User: An aspartate sits among the leucines of a largely helical site on my target, the SCP2 domain-containing protein from Rhodotorula.

Target: MSIAVSEIPSTKLFDLIKEGLEGMSDKEKKDNIKKVNGIFEMNVKSGSNEATYTIDLKKEGKVYKGSAKPKADVTISLQDDVFQQLADGKINGQKAFMSGKLKVRGNIMLATKLDTVLKGAQKKANL

Starting minibinder: NFEDLSKDEVFENLRYFLAFLVALEILAEGRRNGLSDKEVMELYERTARKLAKSDVTREAFRRAKRIILSFIEKGEYSKVDPNQ

Predicted structure:
Amino acid sequence: MSIAVSEIPSTKLFDLIKEGLEGMSDKEKKDNIKKVNGIFEMNVKSGSNEATYTIDLKKEGKVYKGSAKPKADVTISLQDDVFQQLADGKINGQKAFMSGKLKVRGNIMLATKLDTVLKGAQKKANL
Amino acid sequence: NFEDLSKDEVFENLRYFLAFLVALEILAEGRRNGLSDKEVMELYERTARKLAKSDVTREAFRRAKRIILSFIEKGEYSKVDPNQ
Repeated sequence: MSIAVSEIPSTKLFDLIKEGLEGMSDKEKKDNIKKVNGIFEMNVKSGSNEATYTIDLKKEGKVYKGSAKPKADVTISLQDDVFQQLADGKINGQKAFMSGKLKVRGNIMLATKLDTVLKGAQKKANL
Repeated sequence: NFEDLSKDEVFENLRYFLAFLVALEILAEGRRNGLSDKEVMELYERTARKLAKSDVTREAFRRAKRIILSFIEKGEYSKVDPNQ
């Protein structure tokens, strides 16, 4: 079931990540939680529209629309156009960061552990 | 437009973005600990070697290295520090 917001096109990326994570077994989800033990909250804005998503790799091993519960370990805020361009490979993170359209807070080194989970999600989404 | 890309390409681009975030944190950590630019780059290289287990991840950290060098040269990384 889609968690995207049509007014914010980059939120379709969360459907893709969710597809990969839901394709995992309960054991794989528990392994992800053990490896990461962290919650990422992402906020995406497009004009007056805004959406928040949580990648919970601490309790449930799921992606859902909404703010983190419990509080996120990493918070990432970005404009929709920037997130689309990052996913499209047309803009690097430096330009996004220097323009003020990308903001990050928290325990950012957890991103190293999220990479392993995204690699696994990539495999599952291709099935 | 990312919707025209394959799922593999989109995931690879997202993983490139994650490597960039890691690079920013290493830079911020180096600043918090008073590391020289050389020491920051050595820390980055060690971290990248430990984490880059695939061709995609190795390329991601290679691209992020160029970004770190640019930030060091221009001094433009203070907004990444989670304790700002």

Reply: Every structure and outcome here is a computed view of the interface, with no laboratory measurement behind it. Mutations are always in the binder, and each variant is compared with the template, the best design so far.

User: Briefly, what do Phe11Met and Phe71Thr do to predicted binding? Phe11 touches target Leu16, Ile17, Ala121, Gln122 and Ala125; Phe71 meets target Gln94 and Met98.

Reply: Little predicted effect, so the template stays. Met11 lies against target Leu16, Leu118 and Gln122, while Thr71 only grazes Gln94. Methionine is probably large and hydrophobic enough to replace the ring.

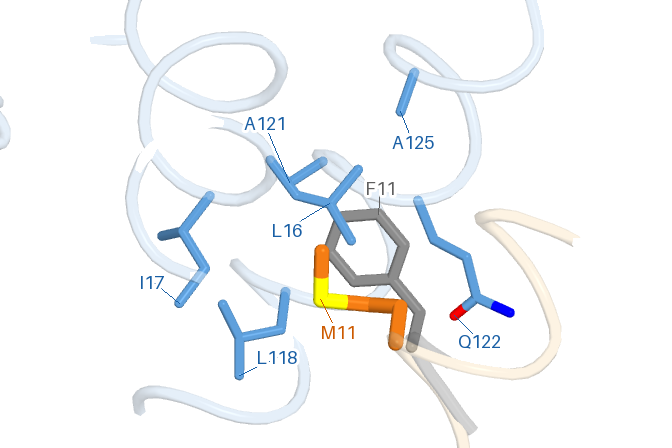
Phe11Met near target Leu16 and Gln122, with the old side chain gray, the new one orange and target residues blue. Dashes in these pictures mark polar contacts in a single prediction; the text counts only contacts that most of the models share.

User: Do Leu5Asn and Tyr77Val leave predicted binding intact? Both are in loops; Leu5 rests on target Asp88, and Tyr77 has no lasting contact.

Reply: Yes, predicted binding is essentially untouched, and neither is kept. Asn5 hydrogen-bonds to target Asp88, perhaps an even trade for the packing.

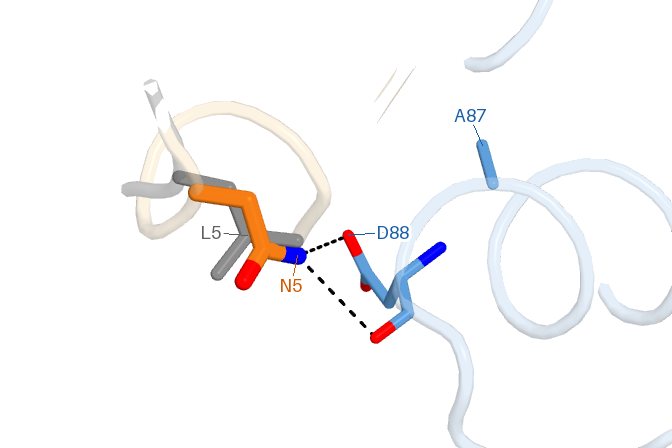
Leu5Asn beside target Ala87 and Asp88.

User: Rate Asn1Ser with Phe2Tyr. Both old backbones hydrogen-bond to target Asp88, and Phe2 also touches target Ser10, Lys12, Leu13, Gln84 and Ala87.

Reply: Most likely neutral for predicted binding, so the template stands. Tyr2 bonds to the target's Pro9 backbone but leaves Ser10 and Lys12, and Ser1 loses its bond. These changes may cancel.

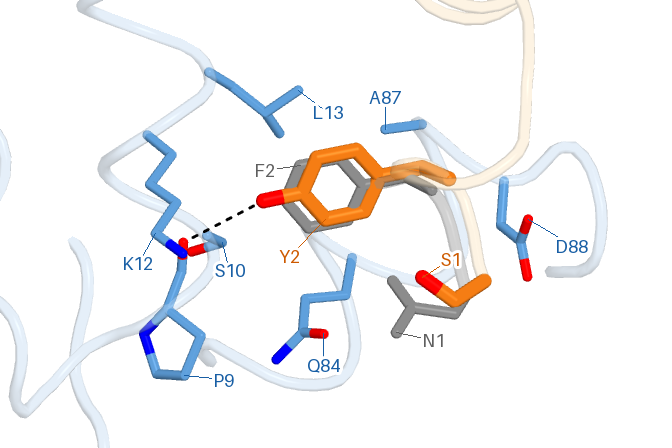
Phe2Tyr and Asn1Ser near target Pro9 and Asp88.

User: Might Arg15Gln with Leu21Val be expected to bind more poorly? In the first helix, Arg15 forms a salt bridge with target Asp115 and a hydrogen bond with Gln122; Leu21 skims target Val104.

Reply: Yes, poorer binding is expected. Val21 touches target Val104, and Gln15 reaches only target Lys119. Losing the charge pair is the likely cost, though neither mutation appears alone.

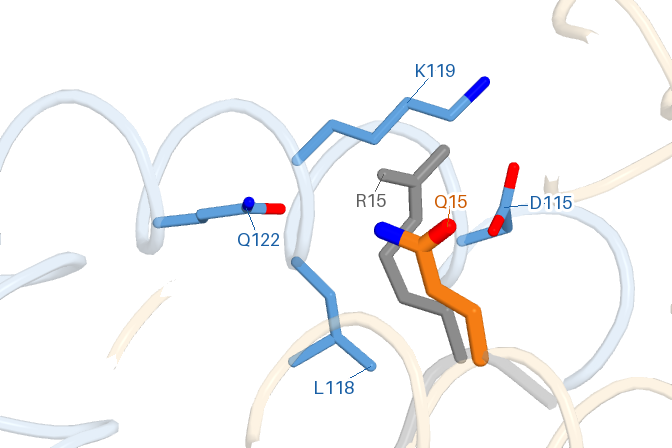
Arg15Gln facing target Asp115 and Lys119.

User: And Lys7Glu with Arg15His, briefly? Lys7 pairs with target Glu19, as Arg15 does with Asp115.

Reply: They greatly impair predicted binding. His15 still touches target Asp115 and Leu118, but both salt bridges vanish, and Glu7 may repel target Glu19.

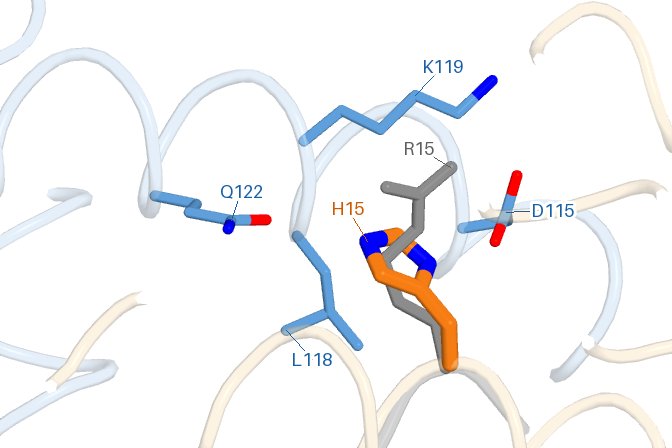
Arg15His beside target Asp115 and Leu118.

User: Does modelled binding survive Asp8Ile, Phe11Gln and Pro82Asn? Asp8 hydrogen-bonds to target Gln122 and Asn126, Phe11 lies between target helices, and Pro82 brushes target Arg105.

Reply: No, predicted binding is far worse, with no reliable placement of the binder. Putting a greasy group among polar partners and an amide among greasy ones plausibly mismatches both patches.

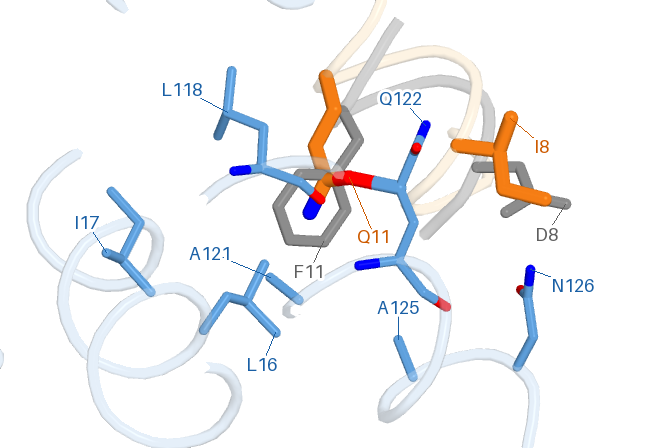
Phe11Gln and Asp8Ile with target Leu16, Gln122 and Asn126.

User: Rate Phe11Asn with Ser54Asp. Phe11 covers target Leu16 and Ile17, while Ser54 hardly reaches target Lys119.

Reply: Very harmful, by prediction. No trustworthy arrangement emerges to show contacts, but a small polar asparagine probably suits that hydrophobic patch poorly.

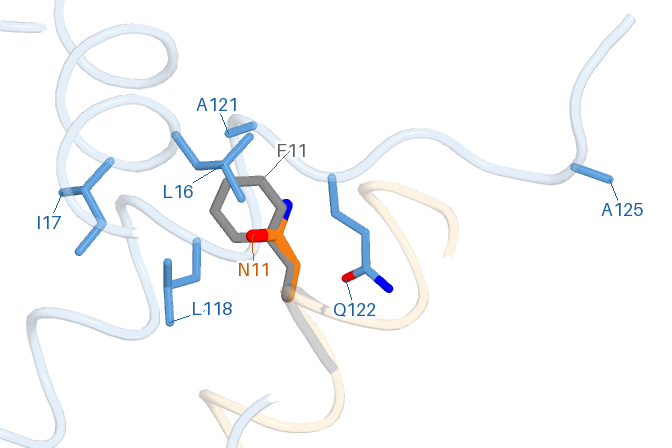
Phe11Asn with target Leu16, Ile17 and Leu118.

User: Might Phe17Leu, Glu76Asp and Pro82Val be expected to weaken binding? Phe17, in the first helix, rests on target Leu86 and Leu102; the two loop residues graze target Met98 and Arg105, respectively.

Reply: No, similar binding is expected, and the template is unchanged. Leu17 meets target Phe83 instead, Asp76 has no steady partner, and Val82 makes a backbone hydrogen bond with target Val104. The new contacts may offset the lost ones.

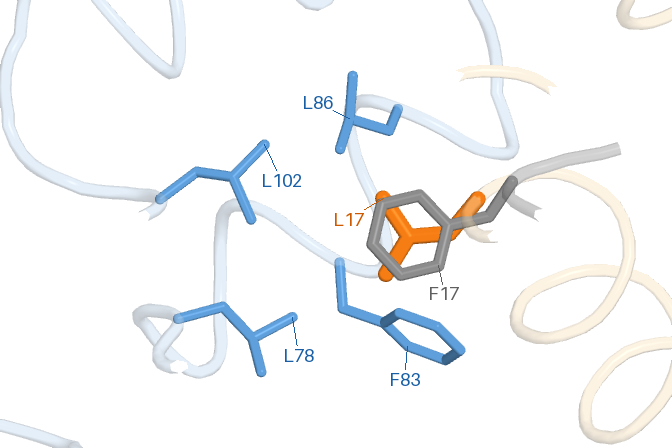
Phe17Leu among target Phe83, Leu86 and Leu102.

User: Briefly, Phe11Val, Leu21Tyr and Glu76Lys? Phe11 fills the patch around target Leu16, while Leu21 and Glu76 lightly touch target Val104 and Met98, respectively.

Reply: They severely impair predicted binding, and the binder's position is uncertain. Valine may be too short or tyrosine too bulky; their effects cannot be separated from the charge reversal.

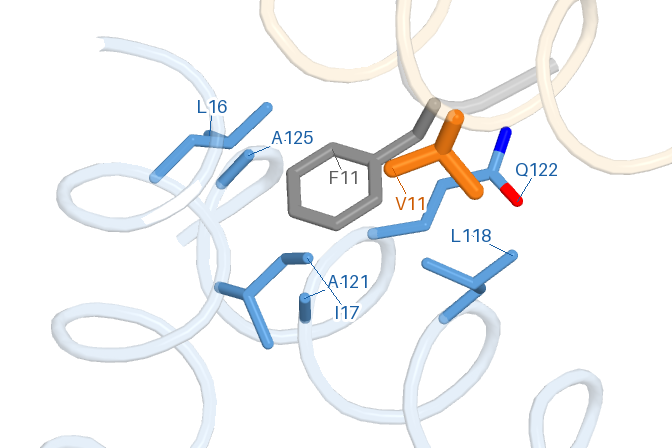
Phe11Val with target Leu16, Ile17 and Ala121.

User: Do Ile67Val and Val80Ile leave modelled binding intact? Ile67, in the third helix, touches target Asn92 and Gln94; Val80 skims target Phe97.

Reply: Yes, predicted binding hardly moves, and neither is adopted. Val67 keeps only target Gln94, and Ile80 still just brushes Phe97. The lost contact probably matters little.

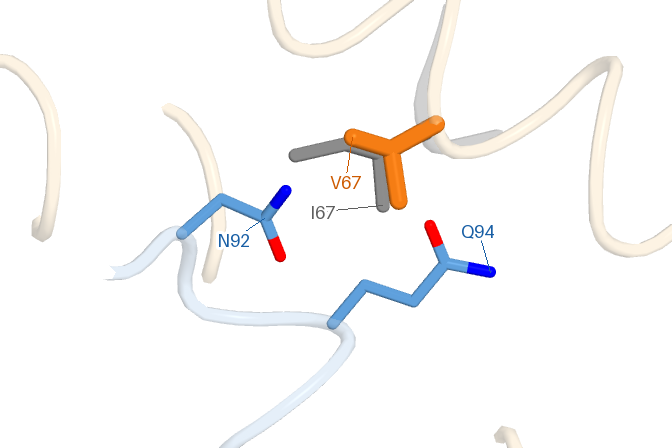
Ile67Val beside target Asn92 and Gln94.

User: Rate Phe2Tyr with Leu51Lys. Phe2 lies by target Leu13 and Ala87, and Leu51, in the second helix, leans on target Thr112.

Reply: Most likely beneficial for predicted binding, and this becomes the template. Tyr2 bonds to the target's Pro9 backbone, Lys51 stays on target Thr112, and binder Thr57 gains a hydrogen bond to target Asp115. Tyr2 is neutral alongside Ser1, so the lysine may contribute, but nothing isolates it.

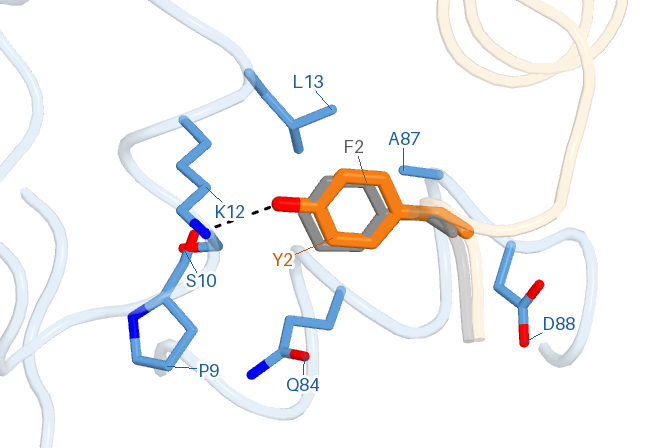
Phe2Tyr near target Pro9, Leu13 and Ala87.

User: Might Asp8Ser with Lys51Asn be expected to weaken binding? Asp8 hydrogen-bonds to target Gln122 and Asn126, and Lys51 touches target Thr112.

Reply: No, better binding is predicted, and both enter the template. Ser8 keeps both bonds and adds one from its backbone to target Gln122, which binder Glu12 now also engages. Asn51 stays against target Thr112. The fuller polar network may explain the gain.

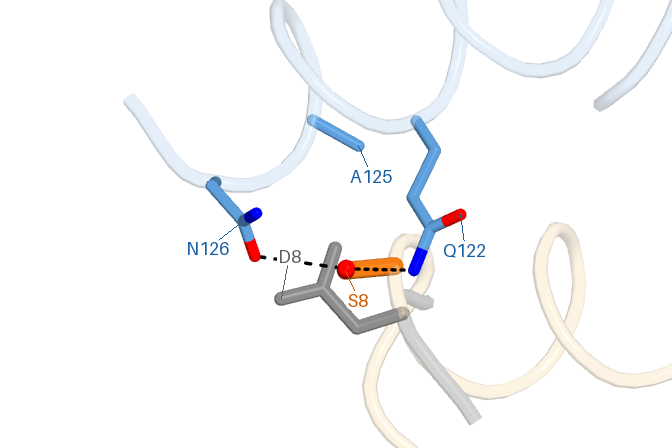
Asp8Ser facing target Gln122 and Asn126.

User: Briefly, Asn51Leu and Thr57Leu? Asn51 rests on target Thr112, and Thr57, in the third helix, hydrogen-bonds to target Asp115.

Reply: They impair predicted binding. Leu51 adds contact with target Met109, while Leu57 lies against target Asp115 without bonding. Covering a carboxylate with hydrocarbon may be the cost.

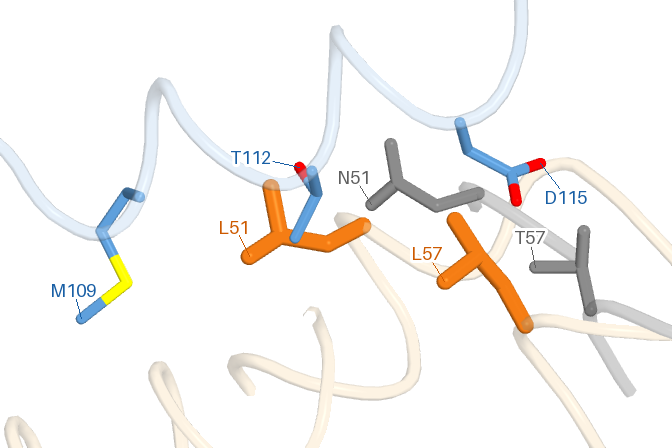
Asn51Leu and Thr57Leu near target Met109, Thr112 and Asp115.

User: Do Leu14Phe and Lys79Met preserve predicted binding? Leu14, in the first helix, meets target Ile17 and Leu86; loop residue Lys79 meets target Met98.

Reply: No, modelled binding suffers. Phe14 reaches target Leu13, Ile17, Met42, Phe83 and Leu118, yet binder Tyr2 loses target Leu13 and Asp88, and Met79 scarcely touches Met98. The larger ring may displace the binder's opening loop.

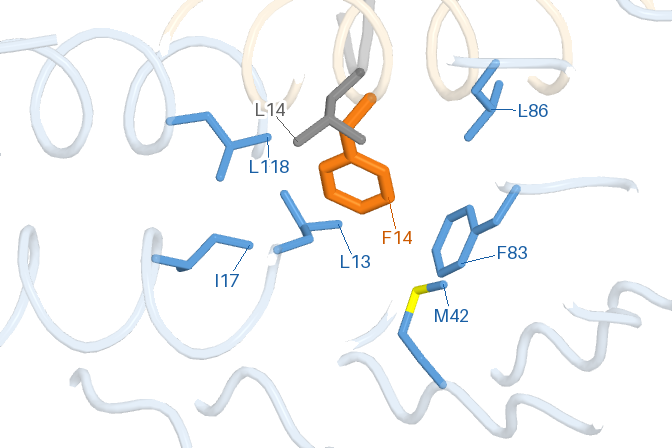
Leu14Phe among target Leu13, Ile17, Met42 and Phe83.

User: Rate Tyr2Met with Asn83Gly. Tyr2 bonds to target Pro9 and Asp88 and covers Leu13, Gln84 and Ala87; Asn83 grazes target Arg105.

Reply: Most likely harmful to predicted binding. Met2 touches only target Ser10 and Leu13, and Gly83 has no lasting contact. A flat ring probably spans this surface better.

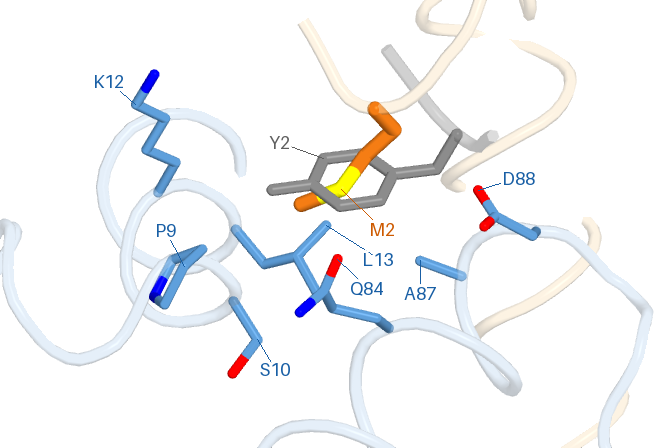
Tyr2Met near target Ser10, Leu13 and Asp88.

User: Is poorer binding expected from Ser8Arg, Lys53Gln and Asp81Trp? Ser8 bonds to target Gln122 and Asn126. In the loops, Lys53 brushes target Lys119 and Asp81 has no steady partner.

Reply: Yes, predicted binding is poorer. Trp81 gains target Phe97, Val104 and Ile108, and Gln53 changes little. But Arg8 merely leans on target Gln122, which also loses its bonds to binder Glu12 and Arg15. The long side chain seems to disrupt that network.

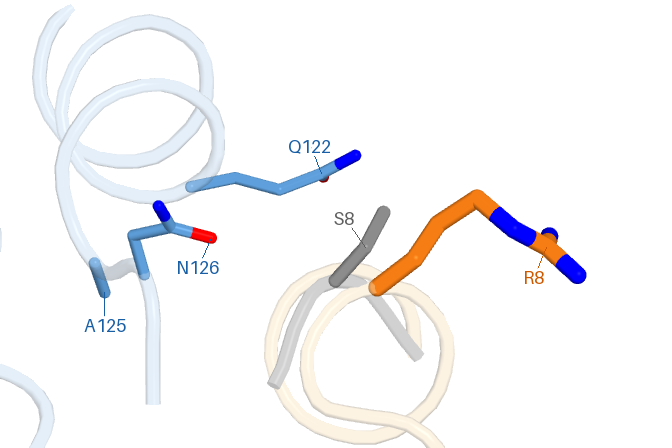
Ser8Arg beside target Gln122 and Asn126.

User: Briefly, Glu25Ser, Asn51Lys and Arg58Lys? Glu25, in the first helix, lies on target Ile108 and Met109, Asn51 touches target Thr112, and Arg58 makes no regular contact.

Reply: They improve predicted binding and join the template. Ser25 keeps the same neighbors, Lys51 moves to target Met109, and Lys58 stays free. Removing a charge from a hydrophobic patch may help, though no mutation is isolated. Binder Ser8 loses its side-chain bond to target Gln122 and Thr57 its bond to Asp115, so neither bond seems essential.

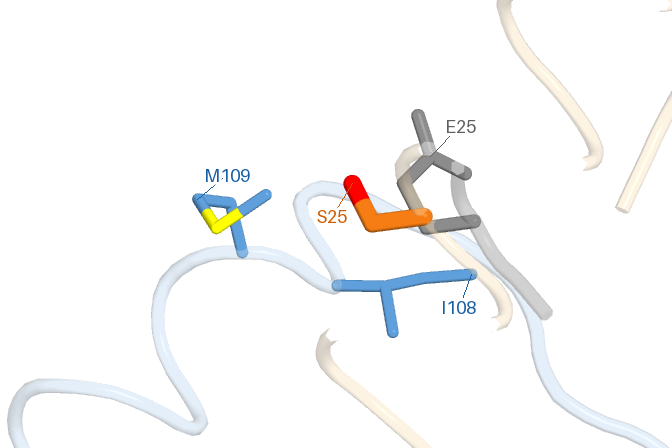
Glu25Ser against target Ile108 and Met109.

User: Do Leu14Val and Arg15Trp leave predicted binding intact? Leu14 touches target Ile17, and Arg15 pairs with target Asp115.

Reply: No, predicted binding is far worse. Val14 meets target Leu13 and Leu118, and Trp15 keeps a bond to target Gln122 but has no salt bridge. The binder shifts, drawing Tyr2 off target Leu13, Gln84 and Ala87. The missing charge is a likely cause, as with glutamine and histidine here.

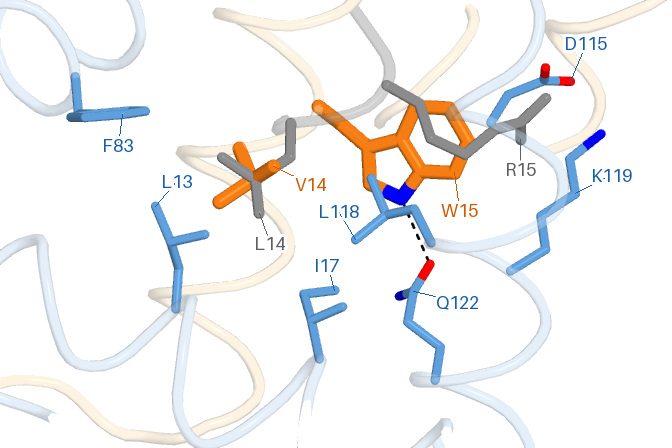
Arg15Trp and Leu14Val near target Leu13, Asp115 and Leu118.

User: Which design is best overall?

Reply: The one carrying Phe2Tyr, Asp8Ser, Glu25Ser, Leu51Lys and Arg58Lys. Its predicted binding is far better than the starting design's, with a confidently modelled interface.

Final minibinder: NYEDLSKSEVFENLRYFLAFLVALSILAEGRRNGLSDKEVMELYERTARKKAKSDVTKEAFRRAKRIILSFIEKGEYSKVDPNQ

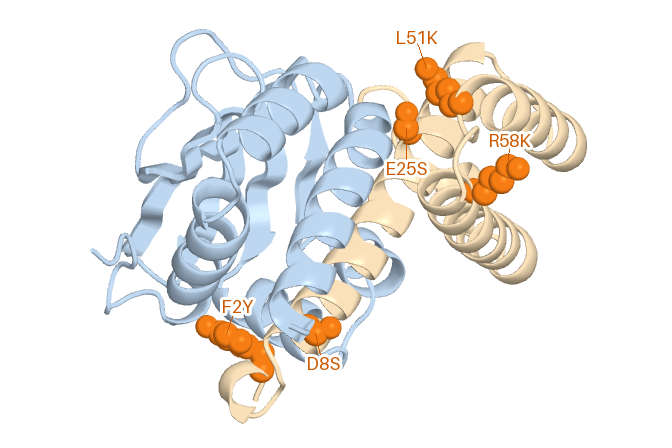
The final complex, with the target pale blue, the binder pale orange and side chains that differ from the start as orange spheres.

User: What does this target want from a binder?

Reply: The predictions favor a helix that lays binder Phe11, Leu14, Phe17, Leu18, Phe20 and Leu21 along the target's hydrophobic surface. Because the mutations come in groups, preferences at single positions are inferences. Position 11 appears to need a large hydrophobic side chain, phenylalanine or methionine, and position 15 an arginine paired with target Asp115. The predictions also favor an aromatic ring at 2, a small hydrogen-bonding residue at 8, serine at 25, and lysine or asparagine at 51.

They disfavor variants with polar or short side chains at 11, a lost charge at 15, a reversed charge at 7, isoleucine or arginine at 8, a resized Leu14, or leucine at 57 against the target's aspartate.